User: The target is the beta domain region of a bacterial DNA polymerase: MAERKSTNKLSATKAKQDSLETMLQSLKESLPELQARYGVKSLGIFSSYVHGQQKKGSDLDLLVEFNEQAPVTLVGFVRLERELGKVVGRKVDLVERDTLKPVIGKRILEELIPV

The starting nanobody, numbered sequentially like the target, is: QVQLQESGGGLVQAGGSLRLSCAASGNTDSINIMGWYRQAPGKERELVAGISGKRGPDYADSVKGRFTISRDNAKNTVYLQMNSLKPEDTAVYYCAVRVLSYGATPPSQTYWGQGTQVTVSS

Co-folded model of the target and the binder:
């Protein structure tokens, strides 16, 4: 009984871990091109996927920082968000580091998984 | 939780003007971005105009010089003034707001209005 219950939990946990790792790998593969096109300095995953609390179809929360001279406009930011969604195969909620209030920013940075 | 109340759509002749408005209510303290999207039949929804504290106002190339976004922070309301309207502007226009609220699940949430039809006749 315990082993069967543990096997079911392990299988579900492994599927969640594999999905996150697959998305992270896709992001890492795309990052150099995105850095060149958008001036991305850093990219990280946070929120529900870091905590294993994601549900099927949950948005992926990404934190972005741009190089100082990046020419990103608001329209460009939304375009980047859409492209990241295509890279990972689900809706992305892109958050810019510089727009975070200090308390929220500190909490997000503490849990961030860098790409 | 944010609720959006849109208004101002309708039928107008080419060259005419319309003004859309979208009032946000509820937990609006952490609204980060407010904007207007549009979706024509068979096309993807696209950002038309947006405003944020850091980046804005900003516009899609197809509407620059014709559309003006503005925000009344006291009312948490965003407006889209659409001038020199063309038949190609015909679409359902959606108000959207993005809220950042750490401790919520998810901590970043986008809320959408119900959409308002804009039809520009030639």
């Amino acid at each position: 009984m315990a082993e069967r219950k543990s096997t079911n939990k392990l299988s579900a946990t492994k599927a969640k871990q594999d999905s996150l790792e697959t998305m992270l790998q896709s992001l890492k593969e795309s990052l150099p091109e995105l850095q060149a096109r958008y001036g991305v300095k850093s990219l990280g995953i946070f929120s529900s996927y870091v905590h294993g609390q994601q549900k099927k179809g949950s948005d992926l929360d990404l934190l972005v920082e741009f190089n100082e001279q990046a020419p990103v406009t608001l329209v460009g930011f939304v375009r980047l968000e859409r492209e990241l969604g295509k890279v990972v195969g689900r809706k992305v909620d892109l958050v810019e580091r510089d727009t975070l209030k200090p308390v929220i920013g500190k909490r997000i940075l503490e849990e961030l998984i860098p790409v | 939780q944010v609720q959006l109340q849109e208004s101002g759509g309708g039928l107008v002749q080419a060259g005419g003007s319309l003004r859309l408005s979208c009032a946000a209510s509820g937990n609006t303290d952490s609204i980060n971005i407010m904007g207007w999207y549009r979706q024509a039949p068979g096309k993807e929804r696209e950002l038309v105009a947006g405003i944020s504290g850091k980046r804005g106002p900003d516009y899609a190339d197809s509407v620059k010089g014709r559309f003006t976004i503005s925000r009344d922070n006291a009312k948490n309301t965003v407006y889209l003034q659409m001038n020199s309207l063309k038949p190609e502007d015909t679409a359902v226009y959606y108000c959207a707001v993005r809220v950042l609220s750490y401790g919520a699940t998810p901590p970043s949430q986008t809320y959408w209005g119900q959409g308002t039809q804009v039809t520009v006749s030639s």

Advisor: All structures and outcomes here are computed, with a predicted interface deciding each verdict in place of an assay.

User: What does D29Q+I51T+P106V+P107K do?

Advisor: The modelled interface improves, making this the running best. In CDR3, P106 only grazed target D61, whereas V106 rests against target F46, L100 and I108, a hydrophobic patch suited to valine. K107 gives up proline's packing on target F46, S47 and D61. Positions 29 and 51 contribute little contact either way. The valine may explain the gain, but the edits come together.

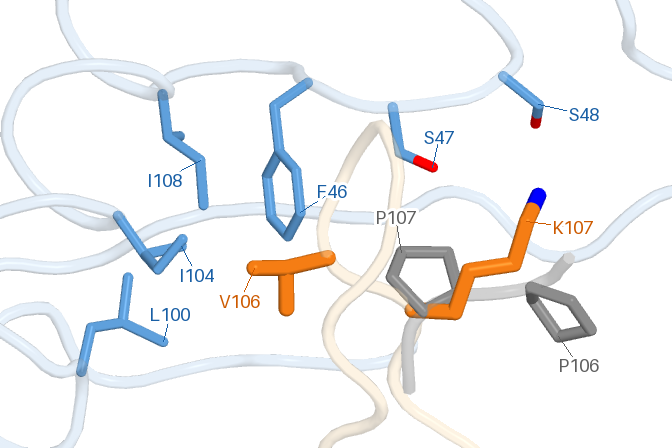
P106V+P107K near target F46, L100 and I108, the old binder overlaid on the new pose, with old side chains gray, new ones orange and target residues blue. Dashes in these pictures mark polar contacts in a single prediction; the text follows the consensus of the predictions, so the two can differ.

User: What about R98L+S108F, both in CDR3?

Advisor: It scores far below the running best. No reliable pose emerges, so the new contacts are unknown. Leucine cannot keep R98's salt bridge to target E81, and phenylalanine may be too bulky where S108 brushed target D93 and V95.

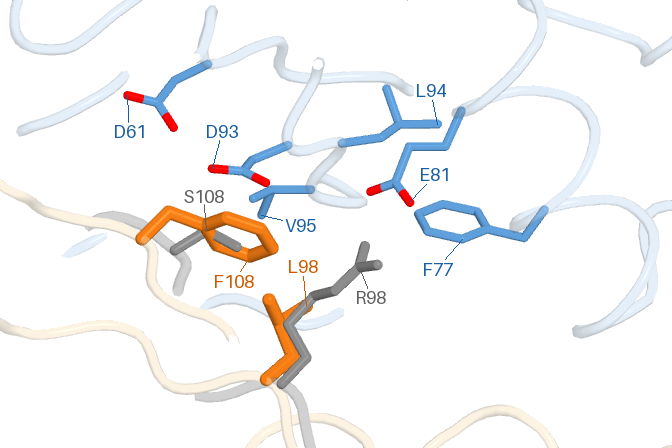
R98L+S108F with target E81, D93 and V95.

User: And L100F+Y102T?

Advisor: The calculation disfavors it. In CDR3, F100 presses on target V95 and L100, which the leucine hardly reached. But T102 keeps only target I104, losing tyrosine's contact with target K101, and binder V106 leaves target F46. Those losses may outweigh the added packing.

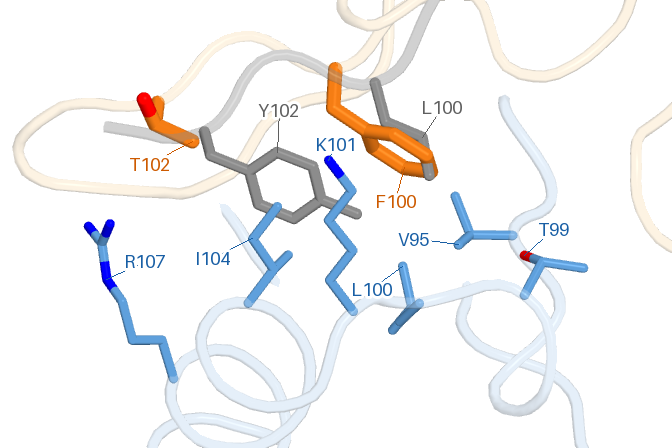
L100F+Y102T beside target V95, L100, K101 and I104.

User: Does reversing a charge with K107E matter?

Advisor: The outcome is essentially unchanged, so K107 stays. Lysine skims target S47 and S48, and glutamate skims only S47. With so little contact, charge seems unimportant here.

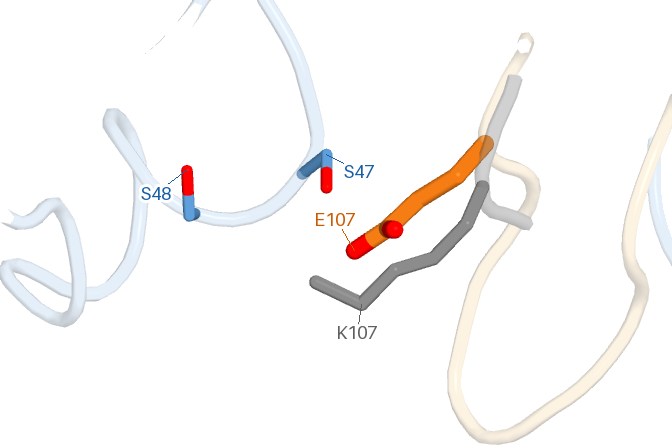
K107E next to target S47 and S48.

User: What if T51I+K107P restores two starting residues?

Advisor: The modelled interface deteriorates sharply. Position 51 in CDR2 grazes target L74 either way. P107 sits loosely by target D61 and D93, while binder V106 loses target F46 and I108, and binder Y102 loses target K101. Proline's rigid backbone may pull CDR3 out of position, though that edit is not isolated.

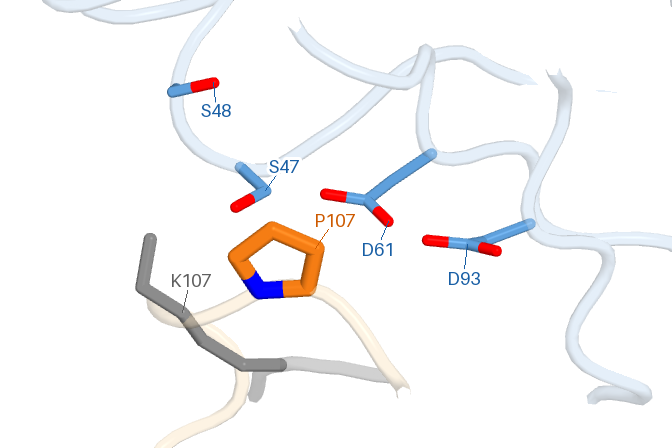
K107P with target S47, S48, D61 and D93.

User: How does Y102Q fare?

Advisor: It is favored and becomes the running best. Tyrosine lay against target K101 and I104. Glutamine packs on target L100 and K101 and hydrogen bonds to the backbone of target T99 and K101. Its flexible amide appears well matched to this loop's exposed backbone.

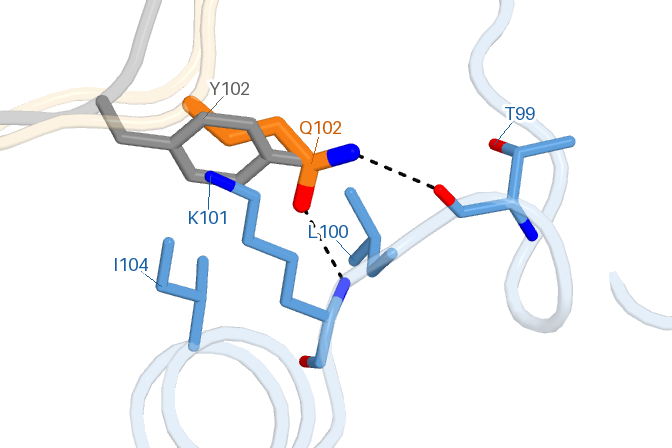
Y102Q among target T99, L100, K101 and I104.

User: And S108V?

Advisor: This candidate scores below the running best. Valine packs against target F46, D61, D93 and V95, far more snugly than serine. However, binder Q102 loses its bond to target T99, and framework E44 its salt bridge to target K86. Other contacts form, but the rearrangement seems to cost more than it gains.

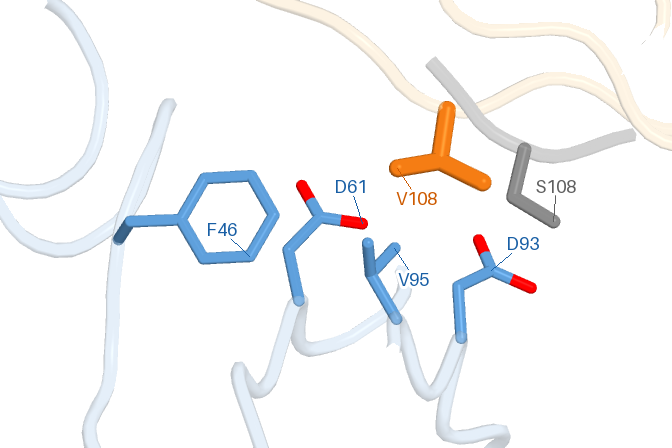
S108V with target F46, D61, D93 and V95.

User: What happens with R98K?

Advisor: The modelled interface deteriorates. Lysine keeps the salt bridge to target E81 and adds a hydrogen bond to the backbone of target L94. Yet the same Q102 and E44 links disappear from the binder. Charge alone seems insufficient, and arginine's reach may matter.

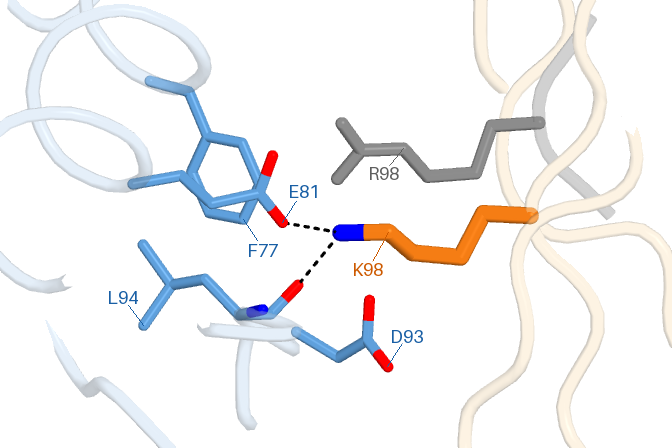
R98K near target E81 and L94.

User: What about K54R+R55Y+S108V+T110Y?

Advisor: The calculation favors it, so all four edits carry forward. In CDR2, R54 keeps the salt bridges to target E96 and D98 and also leans on target T99. Y55 trades a salt bridge with target E96 for a hydrogen bond, retains packing on target V72, T73 and L74, and reaches target F77, a largely hydrophobic site suited to a ring. In CDR3, previously uninvolved position 110 now hydrogen bonds to target E81, and V108 rests on target D93. Since S108V alone was disfavored, the other edits probably supply the gain or change its setting.

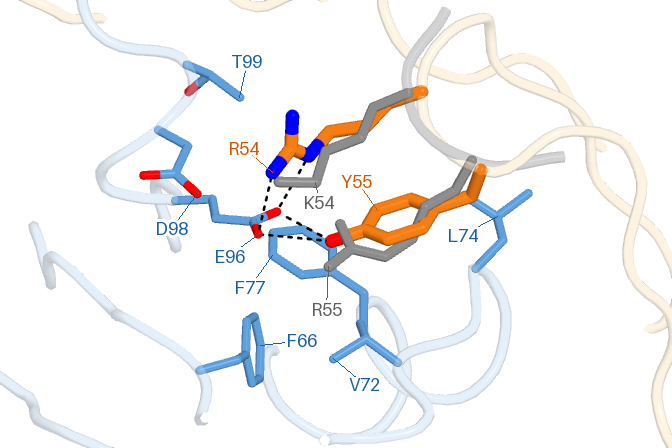
K54R+R55Y with target L74, F77, E96, D98 and T99.

User: Does Q29D+A104S change anything?

Advisor: It comes out about level and is not kept. Position 29 in CDR1 has no stable contact either way. In CDR3, S104 gains a backbone hydrogen bond to target R107, which alanine only brushed, without evident benefit.

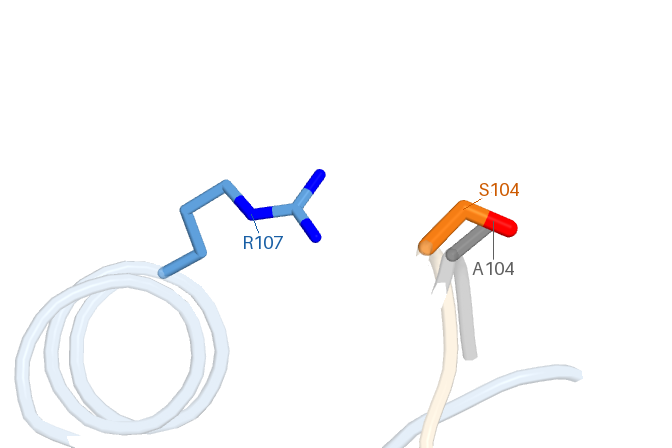
A104S beside target R107.

User: And G50T+Y59L+L100N+T105S?

Advisor: This falls far below the running best. T50 now presses on target L74, while the other edited positions remain at the fringe. Binder D58 loses its packing on target L74, and binder Y55 on target T73. Adding a side chain at G50 may crowd CDR2, but no edit can be singled out.

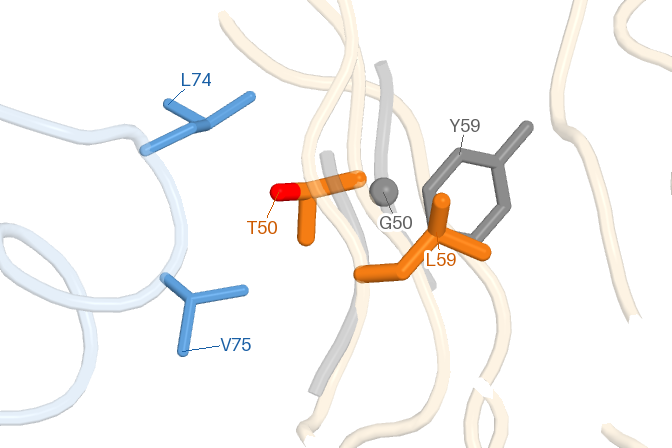
G50T+Y59L near target L74 and V75.

User: What does T51I do alone?

Advisor: It makes no real difference, so T51 stays. Both side chains merely graze target L74. That points toward K107P as the cause of the earlier drop with T51I+K107P, although the background has since changed.

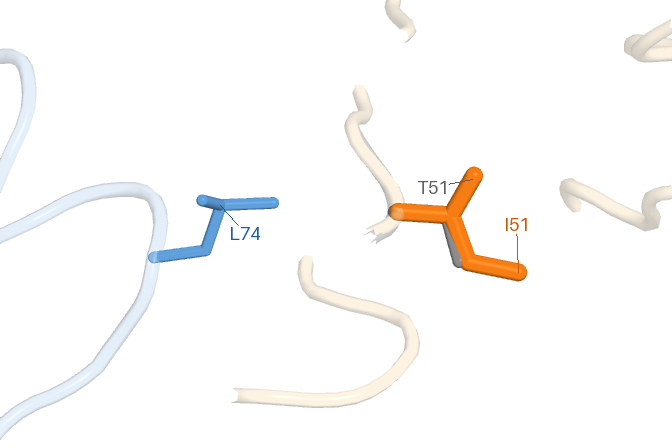
T51I with target L74.

User: And T51I+P57I?

Advisor: The modelled interface improves, giving a new running best. Position 57 in CDR2 has no lasting target contact before or after, and I51 remains marginal, but binder S52 now packs on target L74. As T51I alone was neutral, P57I likely matters, perhaps by letting the loop settle differently.

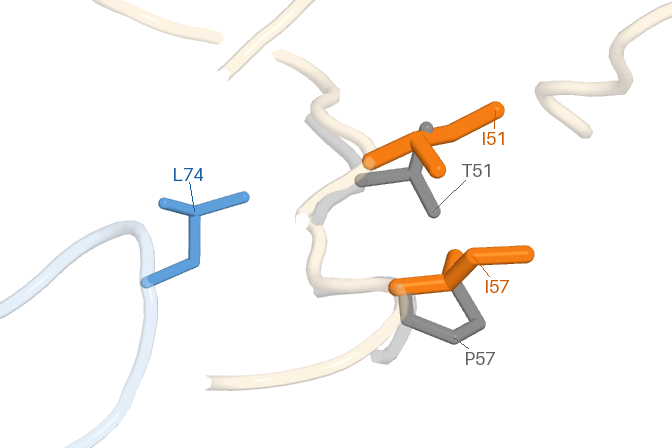
T51I+P57I near target L74.

User: How about R54K+Q102L+K107P+V108G?

Advisor: It is strongly disfavored. K54 keeps both salt bridges but loses target T99. L102 cannot make glutamine's side-chain hydrogen bonds and drops out of contact. P107 packs on target D61 and D93, G108 hardly reaches target D93, and binder V106 loses target I104 and I108. The blame cannot be divided, though proline at 107 again accompanies a displaced V106.

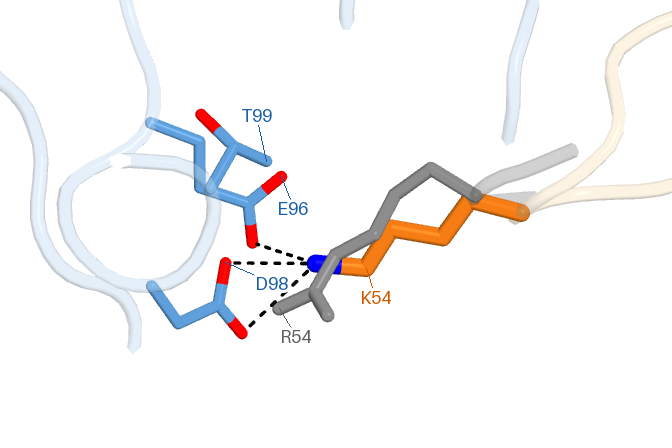
R54K with target E96, D98 and T99.

User: What comes of Q29D+D58G+S101D+Q109E?

Advisor: It roughly ties the running best, which stays. In CDR2, glycine gives up D58's hydrogen bonds to target T73 and the backbone of target L74 and V75. The other edited positions have no persistent contact, and binder Y55 gains packing on target E96. The contacts don't explain why losing those bonds costs so little.

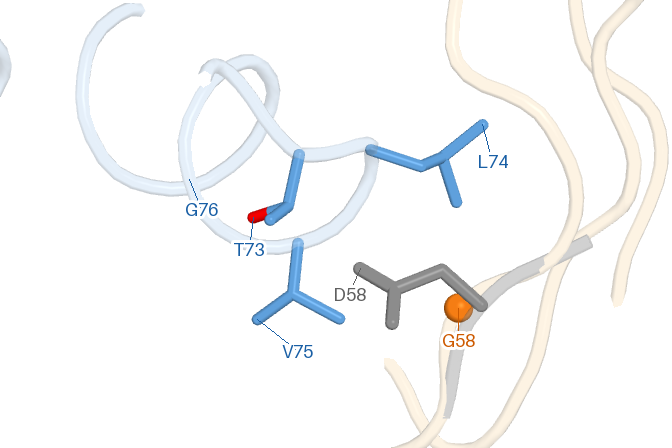
D58G beside target T73, L74 and V75.

User: And S52R?

Advisor: The modelled interface deteriorates greatly. Arginine keeps serine's contact with target L74 and forms a salt bridge to target E96. But binder R54 loses target E96 and T99, and framework Y37 loses target V78. The long side chain apparently competes with R54 for the same partner.

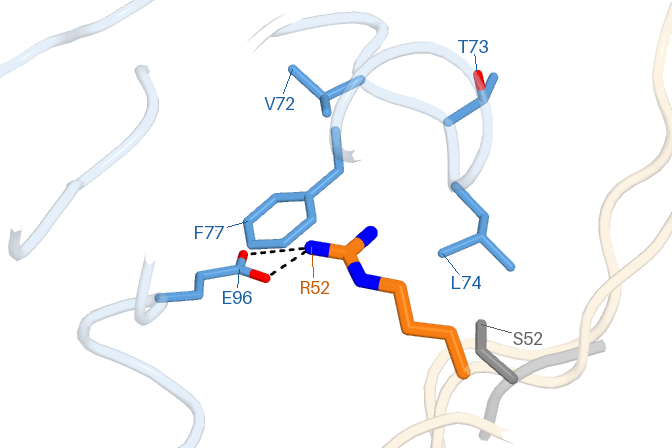
S52R with target L74 and E96.

User: Which design is best overall?

Advisor: The one reached with T51I+P57I scores far above the start and has a confidently predicted interface: QVQLQESGGGLVQAGGSLRLSCAASGNTQSINIMGWYRQAPGKERELVAGISGRYGIDYADSVKGRFTISRDNAKNTVYLQMNSLKPEDTAVYYCAVRVLSQGATVKVQYYWGQGTQVTVSS

It differs from the start by D29Q+K54R+R55Y+P57I+Y102Q+P106V+P107K+S108V+T110Y.

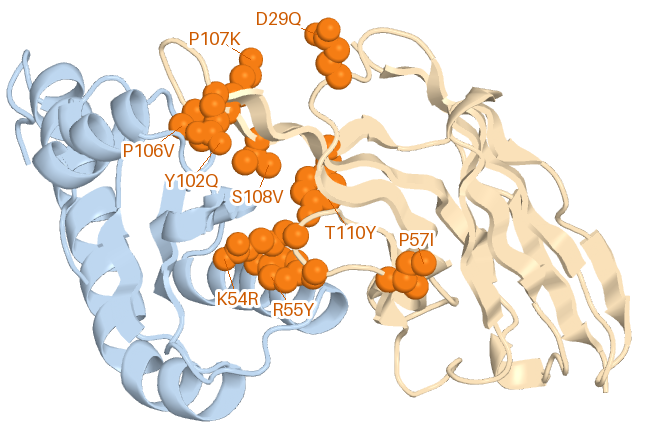
The final complex, with the target pale blue, the binder pale orange and side chains that differ from the start as orange spheres.

User: What does this target want from a binder?

Advisor: The predictions favor covering its hydrophobic patches while pairing with the polar groups around them. Binder I33, Y37, L47, S52 and Y55 cover the helical face at target L74, V75, F77 and V78, and binder V106 fills the patch at target V95, L100, I104 and I108. A positive side chain at binder 54 meets target E96 and D98, while binder R98 and Y110 engage target E81. Binder Q102 bonds to the target's loop backbone, one of the clearest individual gains. Several other choices are supported only in combination.

The calculation tolerates changes at binder 29 and 51, either charge at 107, and even D58G in the combination tried. It disfavors arginine at 52, lysine at 98 and candidates restoring proline at 107, and it favors replacing proline at 57. Avoid adding a contact that displaces existing ones, as S52R and S108V alone appear to do.